Scientist: How does a small helical binder hold a patch of strands and loops where greasy side chains sit among polar groups that are costly to strip of water? The target is a GNAT-family acetyltransferase from Iodobacter.

Target sequence: MNENTVHIVEAILADAQIIHKMQLESFKDLLGRYQDFELSPGAEPIDRFIARMTQANSTYFLIYFGTVLAGAIRIQKNIKEEVCRISPVFILPEYRNKGISQKVFEIIERKYKPRNGWQLDTILEEAGNCYLYEKLGYKKTGKIDFIKDGMHIVRYQKNA

Starting binder: MSEYEISDEDLERFFELYAKLRKEGALTKEEADEILSIINKYPEIFEKNRGNFGPLYDGKIKIK

The two are predicted to dock like this:
């Protein structure tokens, strides 16, 4: 087994369609469970995705597992607050539970070094995802947004 | 089914060159020879995954 199996590559505009396709596939099950059509990355139209991709201080990376394209991560830099936000990160369903997200977080944390750390939002009721972020050193901030019965968005922070 | 494994060194170097190609749109002749050498060392792996590396296969590597 290769020690450095996971690599990221900065996305270019020509990648928009493949990243969007992977995003829709990766969030399909969550969209089915929560039916949060206004909020879910699994329901994002391509034109809104491209606008997000081309924002200043917004960078997508392709995630490779060996030679397989396995997902993507988007990093937003808030220059004024000196914090980076991850929104979103996703791995295609067939490549989950292989430690890929953990390695990606290690890579991006070495690559960026925001003075005031990292933020992300996730569904509170998805206990597995919450456990992953807590294992990676993220802590709930106390910010919780009610979306609908059985669905809240919780904010995590990891300090520098 | 038989699995071929790319060495850590070759995989790291491949992604170094591939990332440069994507960002800059071209490689030097030496860099292009090198990435193709890596690809040709593992032909079954890269052929199986060719769709993941479109710029290498569809547009021919531009030389800067």
């Amino acid at each position: 087994m290769n020690e450095n199996t996971v690599h990221i590559v900065e996305a270019i505009l020509a990648d928009a369609q493949i990243i969007h396709k992977m995003q829709l596939e990766s969030f399909k099950d969550l969209l089915g469970r929560y039916q949060d059509f206004e909020l879910s990355p699994g329901a994002e139209p391509i034109d809104r995705f491209i606008a997000r991709m081309t924002q200043a201080n917004s960078t997508y990376f392709l995630i490779y597992f060996g030679t397989v394209l396995a997902g993507a991560i988007r990093i937003q830099k808030n220059i004024k607050e000196e914090v980076c936000r991850i929104s979103p990160v996703f791995i295609l369903p067939e490549y989950r539970n292989k430690g890929i997200s953990q390695k990606v977080f290690e890579i991006i944390e070495r690559k960026y070094k925001p003075r005031n750390g990292w933020q992300l939002d996730t569904i509170l009721e998805e206990a597995g995802n919450c456990y992953l972020y807590e294992k990676l050193g993220y802590k709930k901030t106390g910010k919780i947004d009610f979306i609908k019965d059985g669905m809240h968005i919780v904010r995590y922070q990891k300090n520098a | 089914m038989s699995e071929y494994e790319i060495s850590d060194e070759d995989l790291e170097r491949f992604f170094e060159l591939y990332a440069k190609l994507r960002k800059e749109g071209a490689l030097t002749k030496e860099e292009a020879d090198e990435i193709l050498s890596i690809i040709n060392k593992y032909p079954e792996i890269f052929e199986k995954n060719r769709g993941n590396f479109g710029p290498l296969y569809d547009g021919k590597i531009k030389i800067k």

Colleague: It needs to cover the greasy parts and give buried polar groups new partners. Every structure and outcome here is a computed prediction, with nothing measured.

Scientist: Take E5I, E12T and F53T. Binder E5 has no steady contact, E12 hydrogen-bonds to target H7, and F53 rests on target Y64 and T67. Does this variant disrupt association?

Colleague: Yes, predicted association is badly disrupted. I5 stays free, T12 touches H7 without the hydrogen bond, and T53 only grazes target L69. Binder F46 and N49 stop packing against T67. Losing the ring may loosen that side, though the mutations aren't separated.

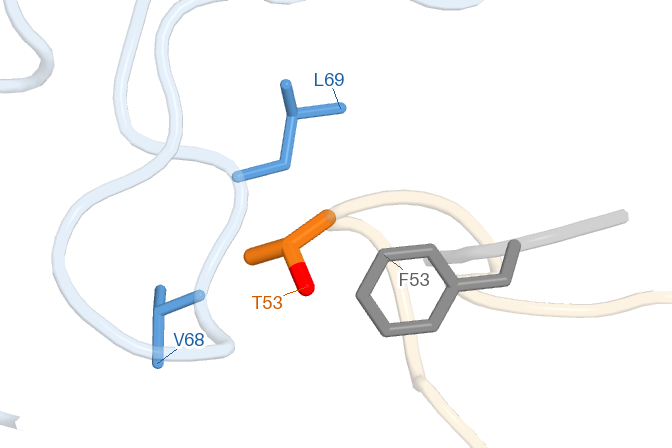
F53T near target V68 and L69, with the old binder laid onto the new pose, the old side chain gray, the new orange and target residues blue. Here and below, any dashes link polar atoms that lie close in one sampled model; a bond that most other predictions lack is treated as absent in the text.

Scientist: What about E5G, I45Y and N49Q? Binder I45 and N49 both lean on target T67, and N49 hydrogen-bonds to it. Weaker or stronger?

Colleague: Much weaker, most likely, with no reliable placement on the target. Both replacements in the third helix are larger and may crowd T67.

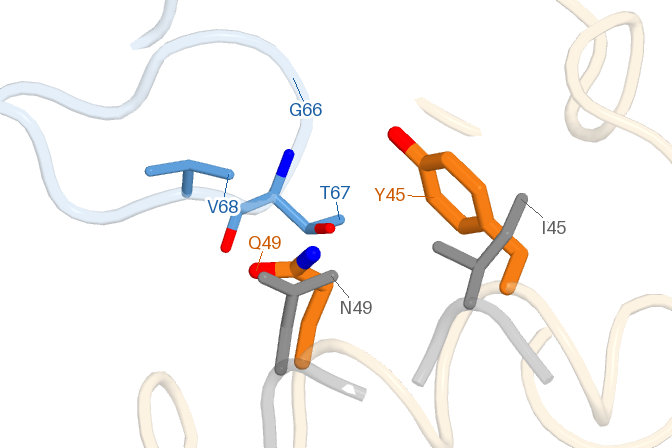
N49Q and I45Y beside target G66, T67 and V68.

Scientist: How should Y4K, E12D and P55E rank against the starting design? Of the old residues, only E12 has a steady partner, target H7.

Colleague: Above it in predicted binding, so all three carry forward in the best design so far. D12 keeps the hydrogen bond with a shorter side chain, and K4 stays free. E55 brushes target I12, which binder R22 now packs against. A less flexible carboxylate may help, but no mutation can take the credit alone.

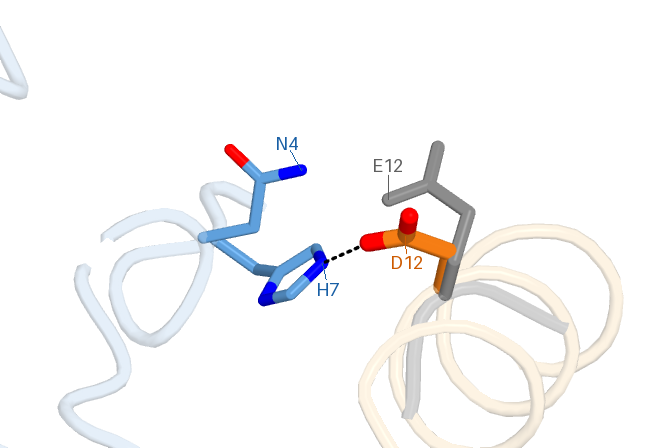
E12D near target N4 and H7.

Scientist: Binder F15 lies across target H7, V9 and Y64. Binder N52 touches target L69 and hydrogen-bonds to Y64 and the T67 backbone. How does F15L with N52Y look?

Colleague: Poor; predicted binding deteriorates sharply, leaving no trustworthy pose. Leucine lacks the ring's broad face, and tyrosine probably cannot reproduce the short amide's bond to the backbone.

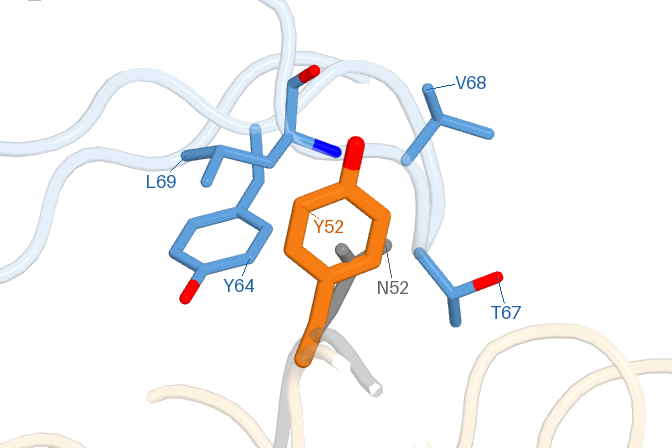
N52Y, laid onto the earlier pose, near target Y64, T67, V68 and L69.

Scientist: Would L11R, R22K and I45L lose grip? Binder L11 covers target H7 and G66, R22 contacts target I12 and forms a salt bridge with target D15, and I45 meets T67.

Colleague: Yes, the modelled grip loosens greatly. The binder shifts, R11 and L45 have no steady partners, and K22 merely skims target T54. Keeping a positive charge doesn't preserve the salt bridge here, perhaps because the other mutations move the binder.

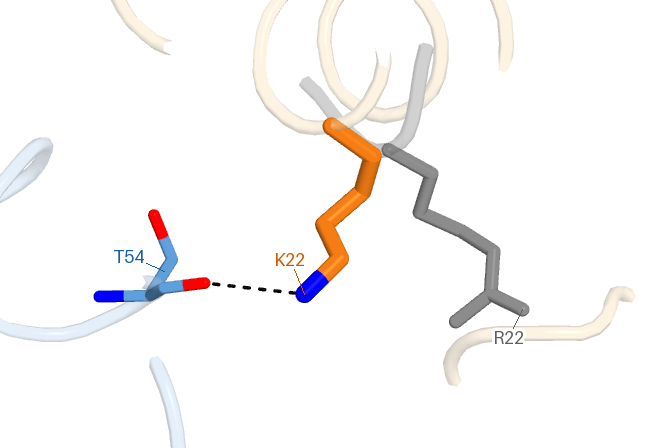
R22K near target T54, with the old binder laid onto the new pose.

Scientist: Do L11M, F15A and N49H disrupt association? The old residues cover the patch around target H7 and bond to T67.

Colleague: Yes, severely in the prediction, which finds no convincing pose. Alanine would leave a hollow over target V9 and Y64, and histidine may not fit the hydrogen bond to T67.

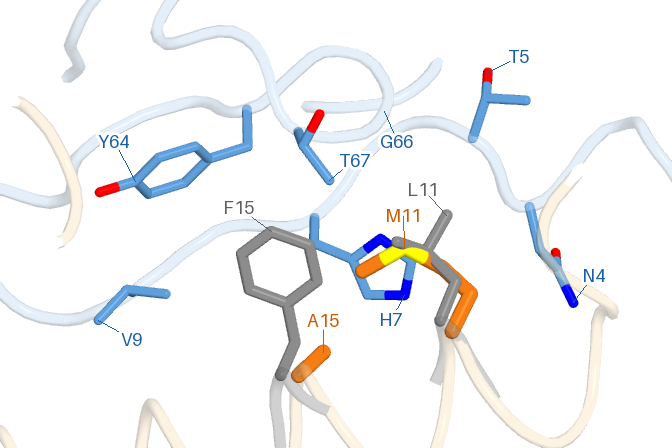
L11M and F15A, laid onto the earlier pose, near target H7, V9, Y64 and G66.

Scientist: Consider D12S, R22N and F53I, replacing the partners of target H7, D15 and Y64, respectively. Weaker or stronger?

Colleague: Far weaker, most likely; the binder's position becomes uncertain. Serine and asparagine are shorter and neutral, so they may miss their partners, while isoleucine gives up an aromatic face.

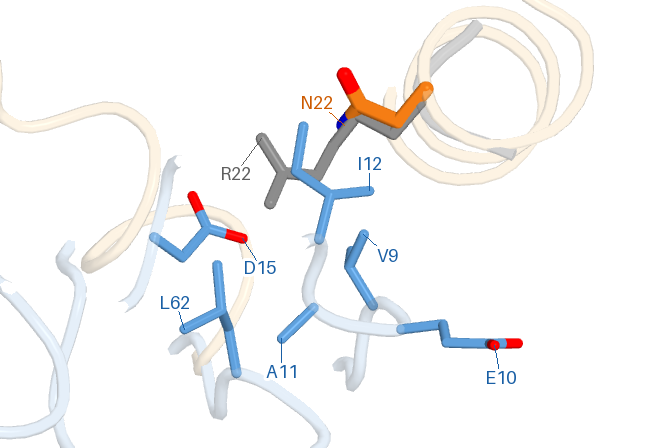
R22N, laid onto the earlier pose, near target V9, I12 and D15.

Scientist: Where do L11Q, R22E and N49L rank? The originals meet target H7 and G66, I12 and D15, and T67.

Colleague: Far below the best design so far in predicted binding, without a dependable pose. E22 would face the like charge of D15, leucine's side chain cannot hydrogen-bond to T67, and glutamine makes a greasy contact polar. Any could contribute.

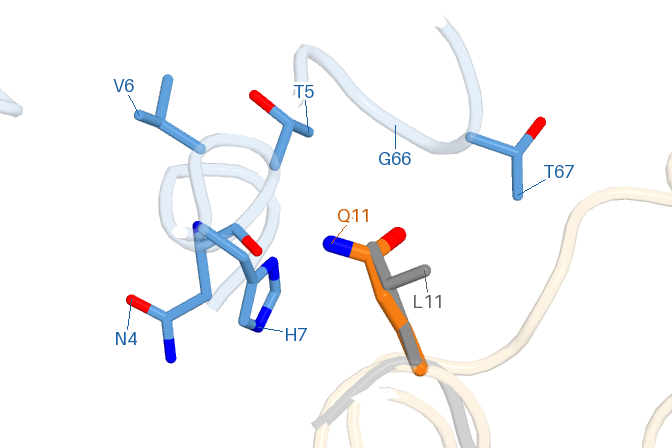
L11Q, laid onto the earlier pose, near target H7, G66 and T67.

Scientist: How does F15L with N49L look, replacing the ring over target V9 and the amide bonded to T67?

Colleague: Poor; computed binding falls steeply, and no pose is credible. Both sites have greasy side chains, so greasiness alone seems insufficient without the right shape or polar partner.

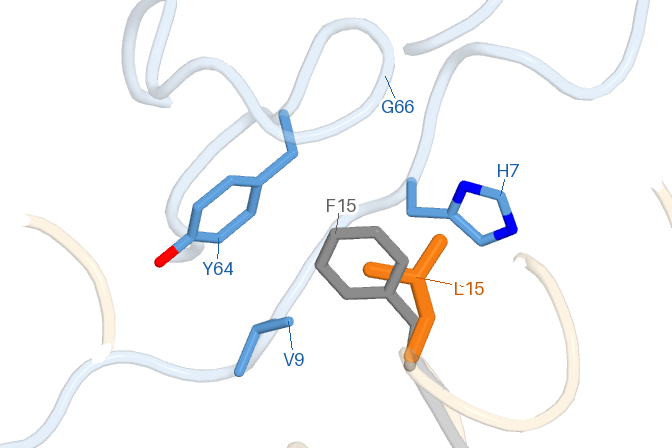
F15L, laid onto the earlier pose, near target H7, V9, Y64 and G66.

Scientist: Would D8E with F15L lose grip? Binder D8 touches target M1, while F15 spans H7, V9 and Y64.

Colleague: Yes, the predicted grip loosens drastically, with no settled pose. D8E is a mild change at the edge, so suspicion falls on losing the ring, although F15L is never seen alone.

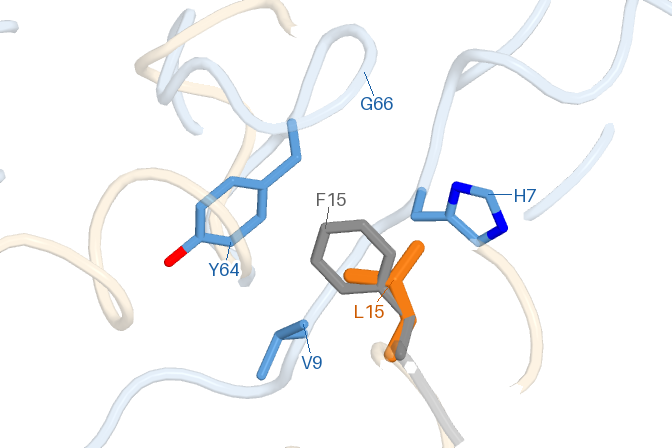
F15L, laid onto the earlier pose, beside target H7, V9 and Y64.

Scientist: Do F15E and N52D disrupt association? They replace that same ring and the amide bonded to the target's T67 backbone.

Colleague: Yes, modelled association suffers heavily, and the placement is unreliable. Glutamate would bury charge against target V9. Aspartate resembles asparagine in shape but cannot donate a side-chain hydrogen bond, which may matter here.

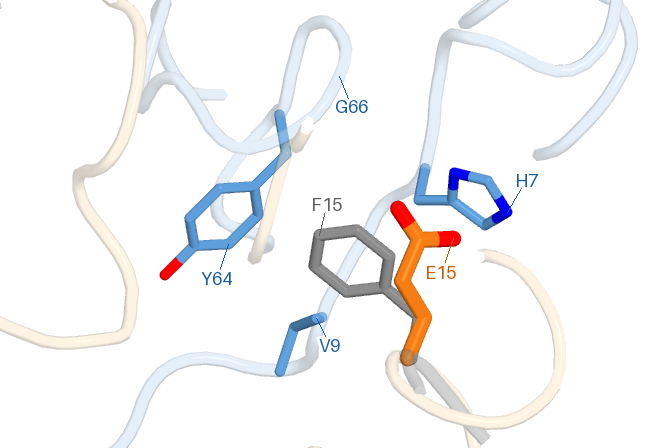
F15E, laid onto the earlier pose, near target H7, V9, Y64 and G66.

Scientist: Take R22N and N49F, at the salt bridge to target D15 and the hydrogen bond to T67. Weaker or stronger?

Colleague: Much weaker, most likely, with no clear docking position. Both polar links are probably lost, and a ring may be too bulky beside T67.

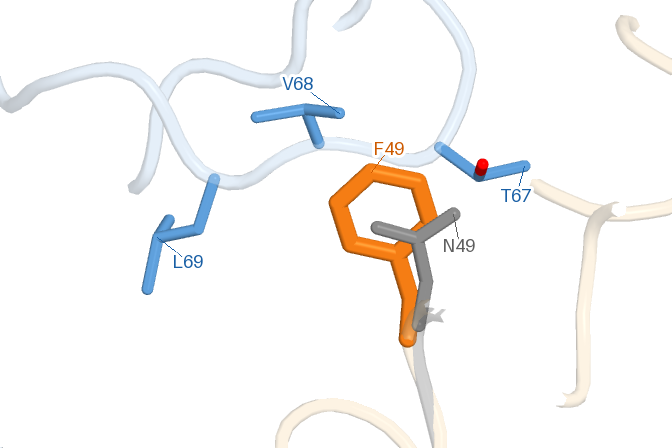
N49F, laid onto the earlier pose, near target T67, V68 and L69.

Scientist: How do F53L and E55H rank? Binder F53 sits on target Y64 and T67, and E55 grazes target I12.

Colleague: Below the best design so far in predicted binding. L53 keeps Y64 but loses T67, and H55 hydrogen-bonds to target D15. Binder R22 leaves I12, and N52 loses its bond to the T67 backbone. The new bond apparently doesn't repay those losses.

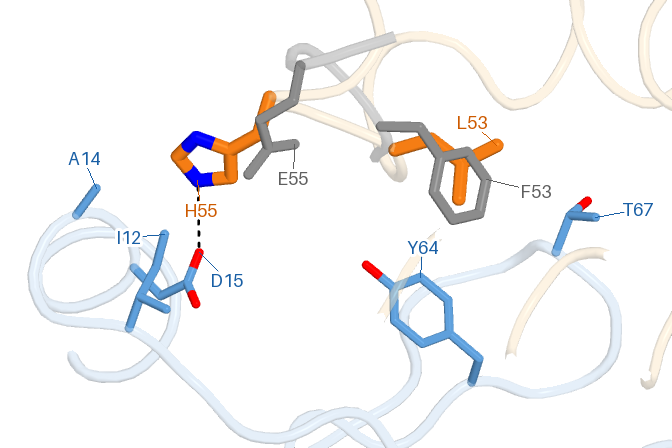
F53L and E55H near target I12, D15, Y64 and T67.

Scientist: How do D8W, F15T and F46N look? The old residues touch target M1, the V9 patch and T67, respectively.

Colleague: Poor; expected binding drops a long way, and no pose can be trusted. Two rings become small polar groups, probably uncovering the target, and tryptophan at the edge doesn't rescue the variant.

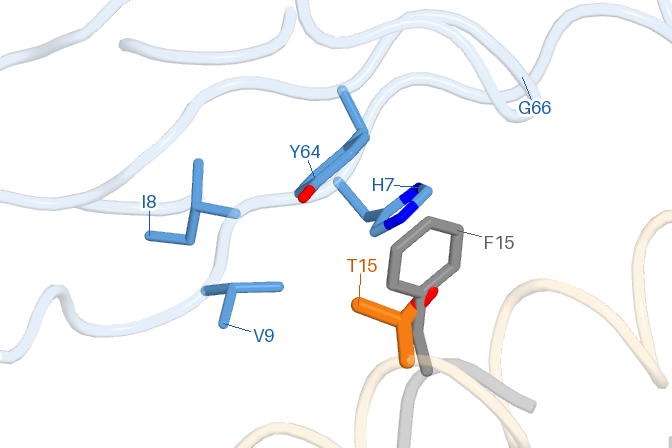
F15T near target H7, V9, Y64 and G66.

Scientist: Would D8P with G51E lose grip? Binder D8 touches target M1, and G51 has no steady contact.

Colleague: No, the predicted grip tightens, and this becomes the best design so far. Neither new residue has a steady target partner, and the bond from binder N52's backbone to target Y64 disappears, so contacts don't explain the gain. Proline often suits the start of a helix, and glutamate favors helix more than glycine, so the binder may hold its shape better.

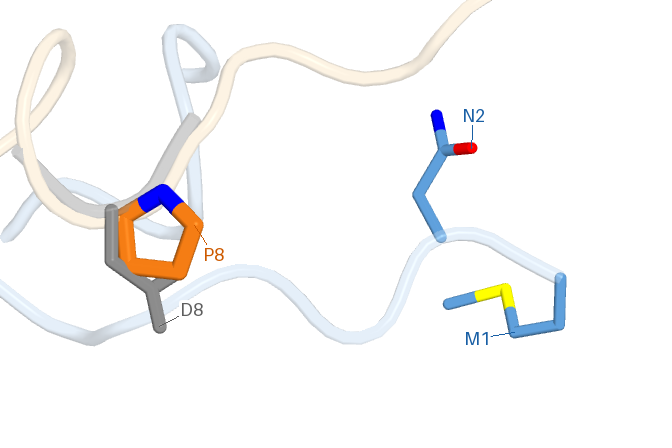
D8P near target M1 and N2.

Scientist: Do L11E and D12E disrupt association? Binder L11 rests on target H7 and G66, and D12 hydrogen-bonds to H7.

Colleague: Yes, predicted association is weakened. E11 keeps both contacts and takes over hydrogen bonding to H7, which E12 only brushes. Across the interface, binder N49 and N52 lose their bonds to target T67. Satisfying H7 from a different position may tilt the binder away from that loop.

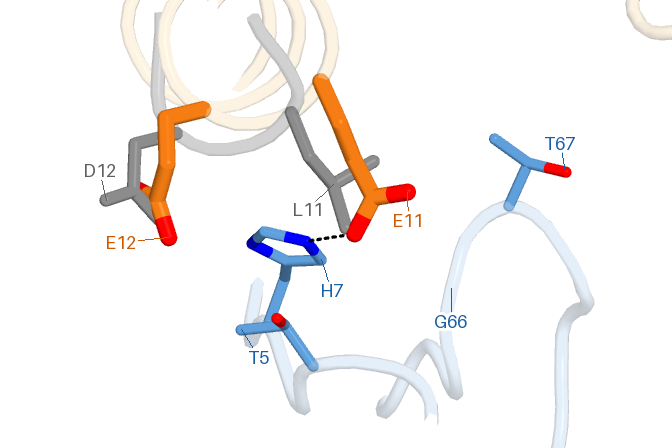
L11E and D12E near target T5, H7, G66 and T67.

Scientist: Which design comes out best overall?

Colleague: The one carrying Y4K, D8P, E12D, G51E and P55E. It ranks above the start in predicted binding, with a confidently modelled interface.

Final binder: MSEKEISPEDLDRFFELYAKLRKEGALTKEEADEILSIINKYPEIFEKNRENFGELYDGKIKIK

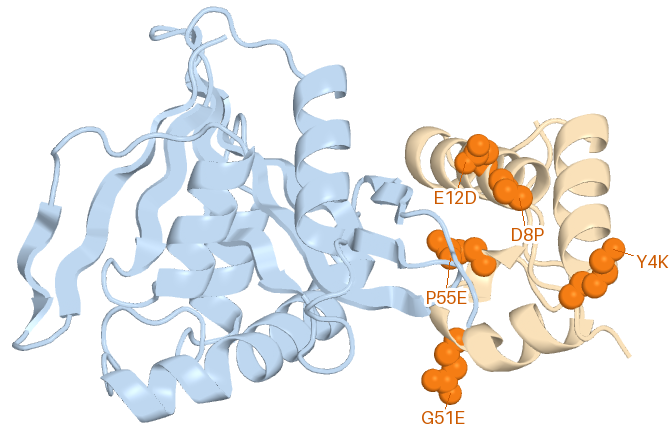
The final complex, with the target pale blue, the binder pale orange and side chains that differ from the start as orange spheres.

Scientist: So what does this target want from a binder?

Colleague: The predictions favor greasy cover flanked by well-placed polar partners. On the first helix, that means L11 over target H7 and G66, aromatic F15 across target H7, V9 and Y64, and Y18 against V9. A short carboxylate at binder position 12 bonds to H7, while arginine at 22 reaches target D15.

Around target T67, they favor hydrophobic I45, F46 and F53, with the small amides N49 and N52 supplying hydrogen bonds. The gains come in variants that preserve these contacts and mostly change the periphery.

They argue against shrinking the rings, putting charge at binder positions 11 or 15, replacing the arginine, or crowding T67. Since the mutations always come in groups, each single-position preference remains an inference.